The target is an HTH iclR-type domain-containing protein from Varibaculum.

Target sequence, possibly a single domain of the protein: MIAVAEKRFKPGGFRRAVWEVEGAPTARFVALVLSVLADNAGFVEQPVFRVAEITGYNVRTVQRVLSRLVGAGVVQQFGLRFGAVRLIDRQSEVA

Starting nanobody, numbered sequentially rather than by an antibody scheme: DVQLQASGGGSVQAGGSLRLSCVASQNILLLYTMGWYRQVPGSQRERVALIGSDSTAYAGSVEGRFTISRDNAKNSIYLQMNNLKPEDSAVYYCRAIGYGDYWGQGTQVTVSS

The predicted pose of the binder on its target:
């Protein structure tokens, strides 16, 4: 069996990357929820609504936090405002 | 409500090409994440390709062979599928993800060896 080079998303790498650039508890909670929702490729489809439902934050708050995470380079947006996102995991530092 | 209409499926031999089209009933392509998904009976739909405002992403199994593109003037997205393999056989669906979440009807792609 030959392993195909499929990149698997690593939720812990994403969470560590967020912790390095974001200190606010609200943003860290949103990031945690995103990491749970992400699929094996790191995508969250309909992230704003799903995160709002889980966290209890309103849609506007979630959208502002996501925009900040996009600006910090830890989330990539695939559409305006409500579209899918990809979470950027940092590769583990080489041991 | 947004309606998505997929077309362009068919039967081809392995190594062949097909181009799928998806037309949206409203001018939504810039606001929504558009994508192609596929489903083999008995399995979940799997993401094949996504296109946003300036980003694309592909499933590893199709990268290098499939190209997603967008024509905003025609409210359409496309999937150019080259070097098709029997494992690409599936019903292909287009999807718009944004303020709403909309799916098109499927179009069958069958690749014979």
């Amino acid at each position: 069996m030959i392993a195909v080079a499929e990149k698997r998303f690593k939720p812990g790498g994403f969470r560590r990357a967020v912790w390095e650039v974001e200190g606010a508890p609200t943003a860290r909670f949103v990031a945690l929820v995103l990491s749970v929702l992400a699929d094996n490729a790191g995508f969250v489809e309909q992230p704003v609504f799903r995160v709002a439902e889980i966290t209890g934050y309103n849609v506007r708050t979630v959208q502002r936090v996501l925009s900040r995470l996009v600006g910090a380079g830890v989330v990539q947006q695939f559409g305006l405002r409500f579209g899918a996102v990809r979470l950027i995991d940092r590769q583990s530092e080489v041991a | 409500d947004v309606q998505l209409q997929a077309s362009g499926g068919g039967s081809v031999q392995a190594g062949g090409s097909l181009r799928l089209s998806c037309v949206a009933s409203q001018n939504i392509l810039l606001l929504y994440t558009m994508g192609w998904y596929r489903q083999v009976p008995g399995s979940q739909r799997e993401r094949v390709a996504l296109i946003g405002s300036d980003s694309t992403a592909y499933a590893g199994s199709v990268e290098g062979r499939f190209t997603i593109s967008r024509d905003n003037a025609k409210n359409s997205i496309y999937l150019q599928m080259n070097n098709l393999k029997p494992e690409d056989s599936a019903v292909y669906y287009c999807r718009a993800i944004g303020y709403g979440d909309y799916w098109g009807q499927g179009t069958q792609v069958t690749v014979s060896s």

All structures and binding effects described here are computed predictions, not experimental measurements.

When D54Q is modeled on the starting nanobody, the stability of the complex is essentially unaffected. Neither the aspartate nor the glutamine at this CDR2 position keeps a steady contact with the target, so removing the charge has little to act on. Elsewhere, binder Leu30 and Leu31 gain backbone hydrogen bonds with target Leu80, while CDR3 loses some packing. The starting sequence remains the template, the best design so far and the base for each new variant.

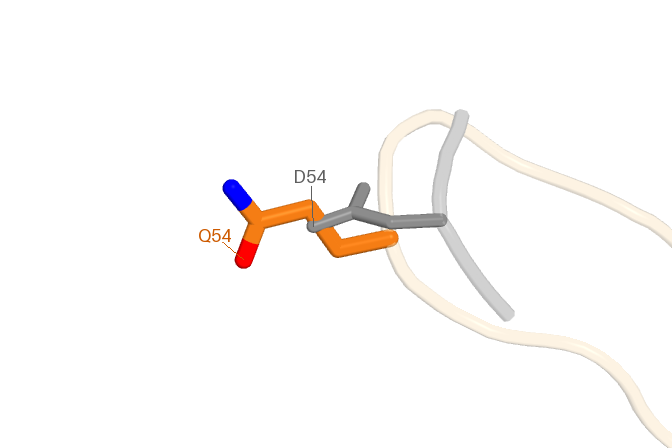
D54Q, with no target residue near enough to draw; close-ups show the old side chain in gray, the new one in orange and target residues in blue. The close-ups each come from a single predicted structure, whose polar contacts are dashed; a bond that most other predictions lack is treated as absent in the text.

If R95H/Y99M is engineered into this binder, the target is predicted to find it a looser partner. In the template's CDR3, Arg95 forms a salt bridge with target Glu45, and Tyr99 lies against target Phe49 and Phe82. Histidine is shorter than arginine and mostly uncharged, and methionine lacks an aromatic ring. The variant has no reliable modeled pose, so its contacts are unknown, and either swap could be responsible. Neither is kept.

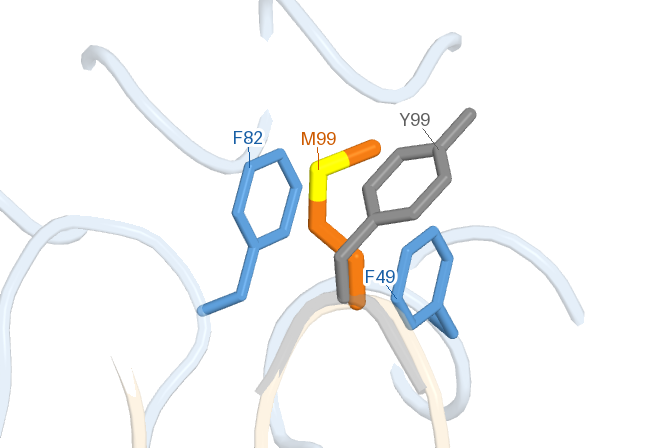
The Y99M swap, with target Phe49 and Phe82.

The L31F variant and the template are predicted to bind about equally. Leu31, in CDR1, only grazes target Gly79 and Leu80, whereas the larger phenylalanine rests against Leu80. A ring beside a leucine is a reasonable hydrophobic match, but an added contact does not always bring a gain. The template keeps Leu31.

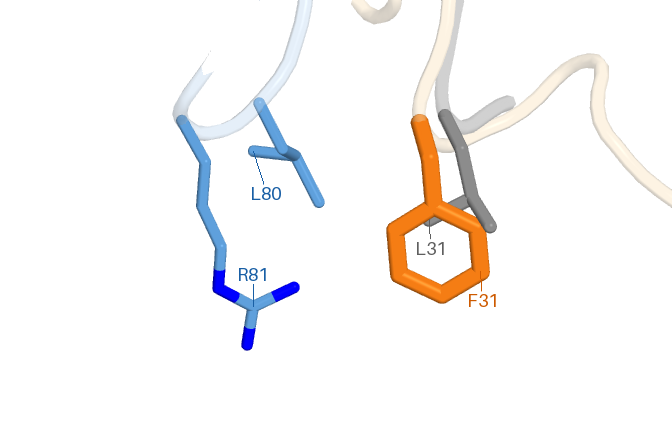
The L31F swap, with target Leu80 and Arg81.

Modeling L31Y/R95F strongly destabilizes the complex. No dependable pose emerges, so any explanation rests on the old contacts. Binder position 31 has already tolerated a ring, although tyrosine adds a hydroxyl. Phenylalanine at position 95 cannot form the salt bridge with target Glu45, which makes it the likelier cause, though the pairing leaves that unproven. Both swaps are dropped.

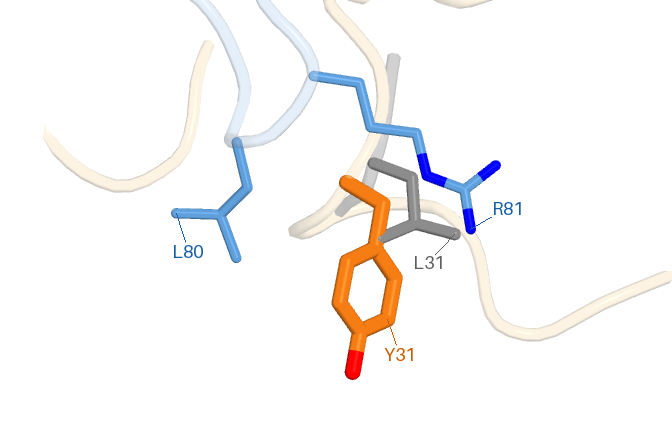
The L31Y swap, with target Leu80 and Arg81.

With D101S engineered in, the target is expected to find the binder a tighter partner. Asp101, in CDR3, sits against target Gln46, and the smaller serine hardly reaches it. The new contacts appear in CDR1: Leu31 packs against target Arg81 and shares a backbone hydrogen bond with it, and Thr33 bonds to the backbone of target Gly83. Binder Ile97 loses its contact with target Glu45. Removing a negative charge near that glutamate may ease repulsion and let the loops settle differently. This variant becomes the template.

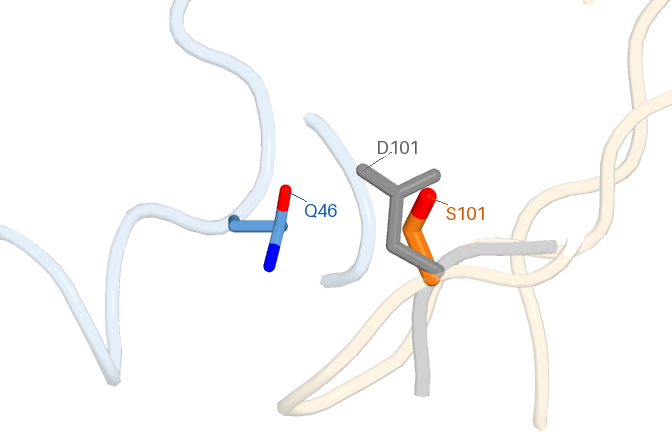
The D101S swap, with target Gln46.

Set against the new template, the D54Q/G98L variant is predicted to bind far more weakly. Binder position 54 again makes no lasting contact. In CDR3, Gly98 lightly brushes target Gln46 and Gly83, while leucine there presses against target Arg81, and binder Leu31 loses its backbone bond to that arginine. Since D54Q alone was neutral in the starting sequence, suspicion falls on G98L. The loop may need glycine's small size or flexibility. Neither swap is carried forward.

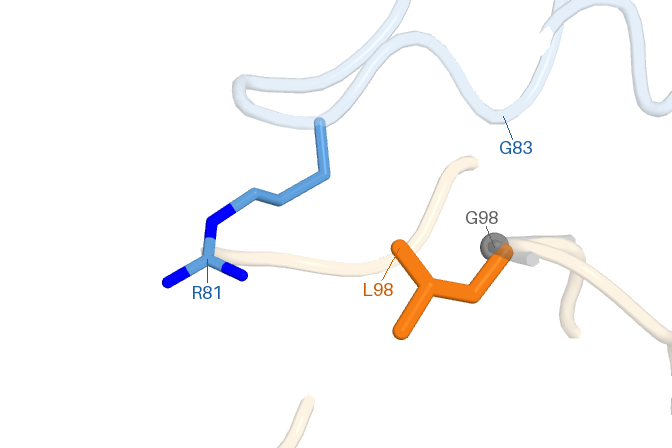
The G98L swap, with target Arg81 and Gly83.

When G100F is modeled, the complex is about as stable as before. Gly100, in CDR3, makes only glancing contact with target Gln46, whereas phenylalanine reaches target Phe49 for ring-to-ring packing. Binder Ile97 and Tyr99 also gain contacts, but the CDR1 links to target Arg81 and Gly83 disappear. The gains and losses may cancel, and the template is unchanged.

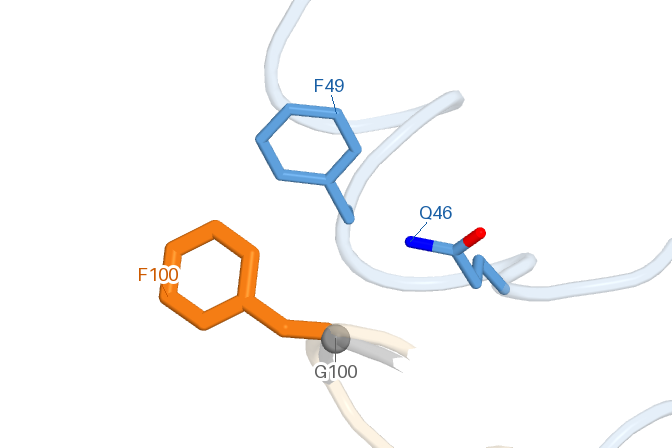
The G100F swap, with target Gln46 and Phe49.

If S55H/S101F is built into the template, the target is predicted to find it a much looser partner. Ser55, in CDR2, hydrogen-bonds to the backbone of target Gln77 and nestles against target Phe78, while Ser101 lies at the fringe of target Gln46. Both swaps put a ring in place of a small side chain, so crowding is plausible at either site. The variant cannot be placed on the target with confidence, and both serines stay.

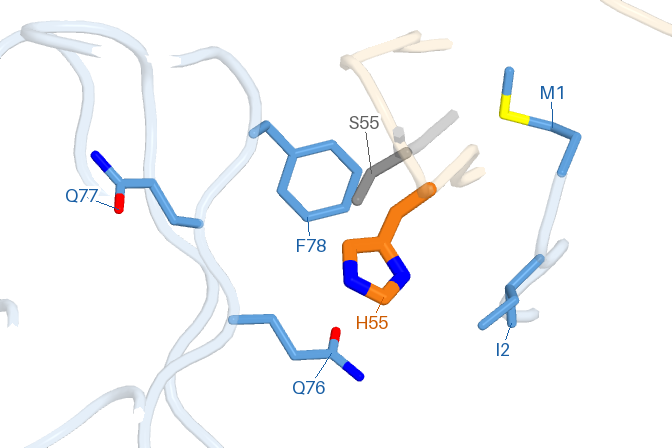
The S55H swap, with target Met1, Ile2, Gln76, Gln77 and Phe78.

For Y99F versus the template, the prediction is a tie. Tyr99 now lies against target Val48, Phe49 and Val59, with its backbone hydrogen-bonded to target Gln46. Phenylalanine preserves all of this, with only minor contact changes in CDR2. The hydroxyl therefore seems dispensable, as suits a hydrophobic patch. The template retains tyrosine.

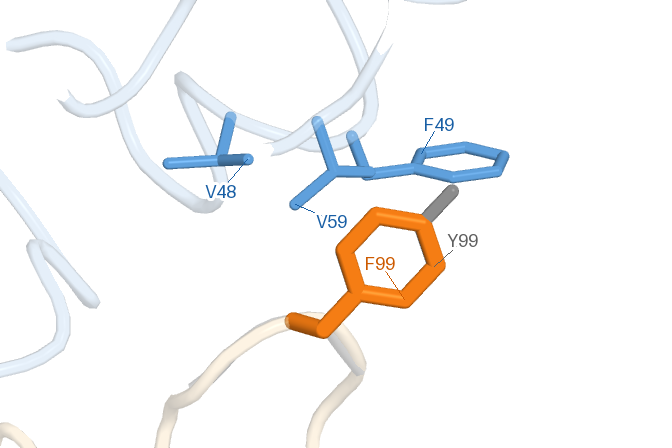
The Y99F swap, with target Val48, Phe49 and Val59.

When T33L/G52L is modeled, the complex is severely destabilized. Thr33, in CDR1, fits against target Phe78, Gly83 and Ala84 and hydrogen-bonds to their backbone. Gly52, in CDR2, skims target Phe78 and Gly79. Leucine offers no side-chain hydrogen bond and needs more room at both positions. Either swap could spoil a close fit, but no trustworthy pose is available to show how. Both are discarded.

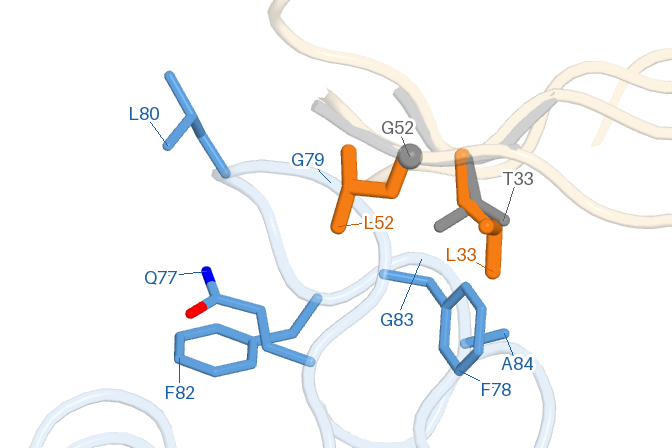
The T33L/G52L variant laid onto the template's pose, with target Gln77, Phe78, Gly79, Leu80, Phe82, Gly83 and Ala84.

Engineering in R95K/Y99I is expected to give the target a looser partner. Lysine keeps the salt bridge with target Glu45 but lacks the hydrogen bond that Arg95 makes to target Gln46 in this template. Ile99 keeps the backbone bond to Gln46 but gives up the packing against target Val48, Phe49 and Val59. Both swaps preserve general character, positive or hydrophobic, yet lose contacts that depend on shape. Their effects cannot be separated, and the template stands.

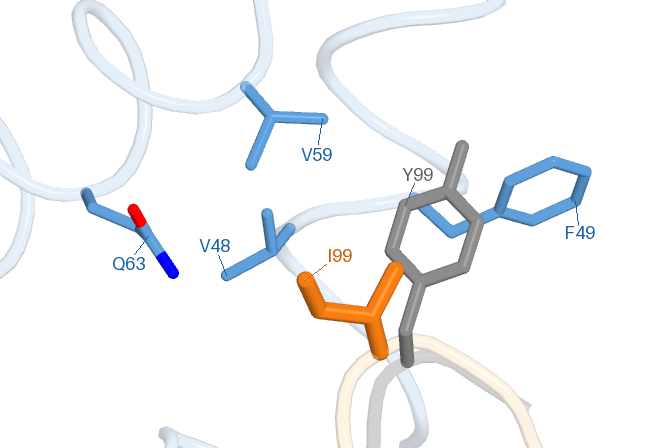
The Y99I swap, with target Val48, Phe49, Val59 and Gln63.

Compared with the template, the T56W/R95K variant is predicted to bind much more weakly. Thr56, in CDR2, has only marginal contact with target Phe78, and tryptophan, for all its size, merely grazes Phe78 and Met1. Lys95 again holds target Glu45 without bonding to Gln46. The CDR1 links to target Arg81 and Gly83 vanish too, but they also did so in the neutral G100F variant. The contacts do not fully explain so large a drop, and neither swap is kept.

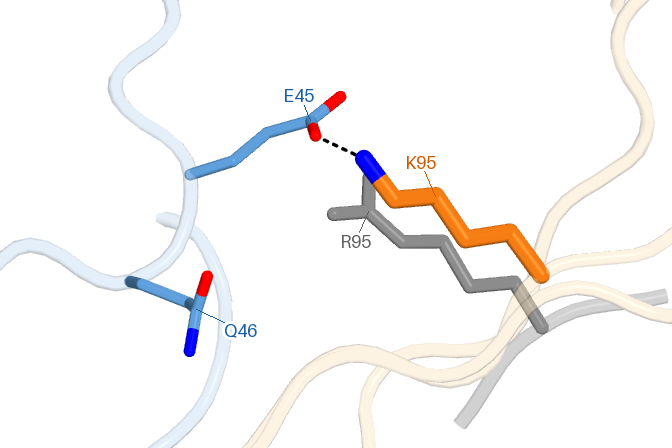
The R95K swap, with target Glu45 and Gln46.

When T56I/G100F is modeled, the complex is stabilized. Where Thr56 only skirted target Phe78, isoleucine packs against target Met1 and Ala3 and forms backbone hydrogen bonds with target Ile2 and Val4. Binder Asp54 adds a backbone bond to Ile2, so CDR2 now pairs with the target's N-terminal strand. Framework Arg47 gains a salt bridge to target Glu6, and binder Ser55 bonds to target Gln76. Phe100 again meets target Phe49, and the CDR1 links to Arg81 and Gly83 are again lost.

Isoleucine is hydrophobic and favors extended strands, which suits this pairing. Because G100F alone was neutral, T56I probably drives the gain, although it is untested alone and the two may cooperate. Both swaps enter the template.

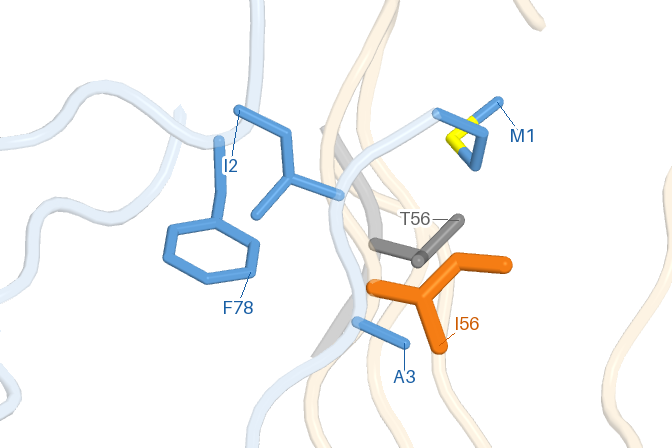
The T56I swap, with target Met1, Ile2, Ala3 and Phe78.

If Y99A is introduced, the target is predicted to find the binder a far looser partner. Alanine keeps the backbone bond to target Gln46 but cannot cover Val48, Phe49, Val59 and Phe82 as tyrosine does. Its binder neighbors suffer too: Phe100 loses target Phe49, and Ser101 loses target Gln46. This single swap isolates the value of the side chain, which appears both to fill the hydrophobic patch and to hold CDR3 in place. Tyr99 stays.

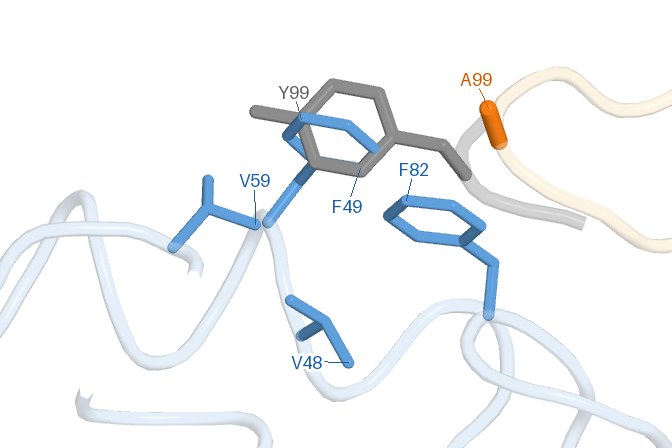
The Y99A swap, with target Val48, Phe49, Val59 and Phe82.

Next to the template, the L29S/L50I variant is predicted to bind more tightly. In CDR2, Leu50 touches target Phe43, while isoleucine, which branches closer to the backbone, meets both Phe43 and Phe78. Position 29 in CDR1 has no steady target contact with either side chain, but neighboring Leu30 now rests on target Leu80. A better fit at position 50, a shift in CDR1 or both could account for the gain. The two swaps are carried forward together.

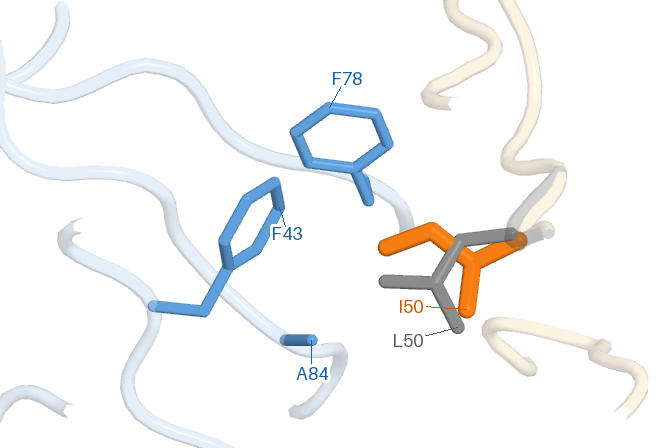
The L50I swap, with target Phe43, Phe78 and Ala84.

Modeling R95Y greatly destabilizes the complex. The salt bridge from Arg95 to target Glu45 gives way to a faint contact, and framework Tyr37 also loses its hydrogen bond and packing with that glutamate. New packing by binder Ser53, Tyr58 and Ile97 does not compensate. The likely lesson is that Glu45 needs a positive partner within a polar network that a bulky, neutral ring disrupts. The template keeps Arg95.

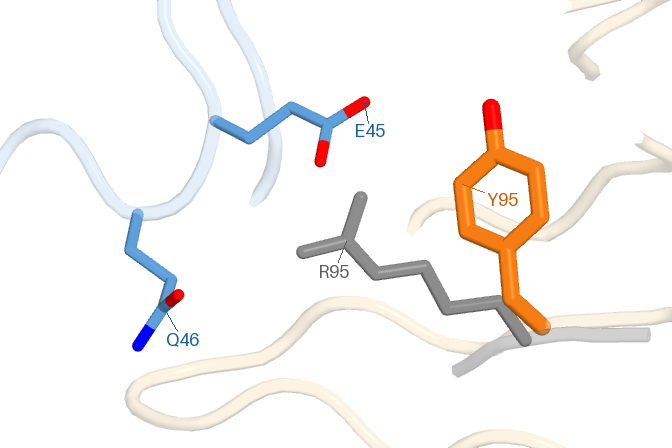
The R95Y swap, with target Glu45 and Gln46.

The best design overall carries L29S/L50I/T56I/G100F/D101S. Its interface is modeled with confidence, and it is predicted to bind far better than the starting nanobody.

Final sequence: DVQLQASGGGSVQAGGSLRLSCVASQNISLLYTMGWYRQVPGSQRERVAIIGSDSIAYAGSVEGRFTISRDNAKNSIYLQMNNLKPEDSAVYYCRAIGYFSYWGQGTQVTVSS

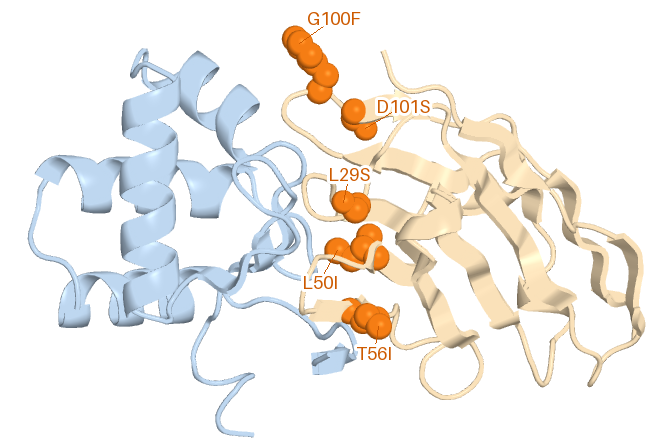
The whole final complex, with the target in pale blue, the binder in pale orange and side chains that differ from the start as orange spheres.

For this target, the predictions favor a binder that meets its acidic residues with positive charge. Arg95 and Tyr37 hold target Glu45, while framework Arg47 reaches target Glu6, Asp39 and Glu45. Every variant replacing Arg95 fares worse, even with lysine, though only tyrosine is tested alone. Nearby, binder position 101 does better with serine than with aspartate.

The predictions also favor an aromatic ring at binder position 99, tyrosine or phenylalanine, over target Val48, Phe49 and Val59, with Phe100 as an acceptable neighbor. In CDR2, the best design uses Ile50 against target Phe43 and Phe78, and Ile56 along the N-terminal strand, where binder Asp54 and Tyr58 extend the backbone pairing.

The models argue against removing the charge at binder position 95, shrinking position 99 or putting tryptophan at position 56. They also suggest keeping Thr33 and Ser55 small and able to hydrogen-bond, and leaving Gly52, Gly98 and Ser101 free of bulk. The cautions other than those for positions 95 and 99 come from paired swaps and are less certain.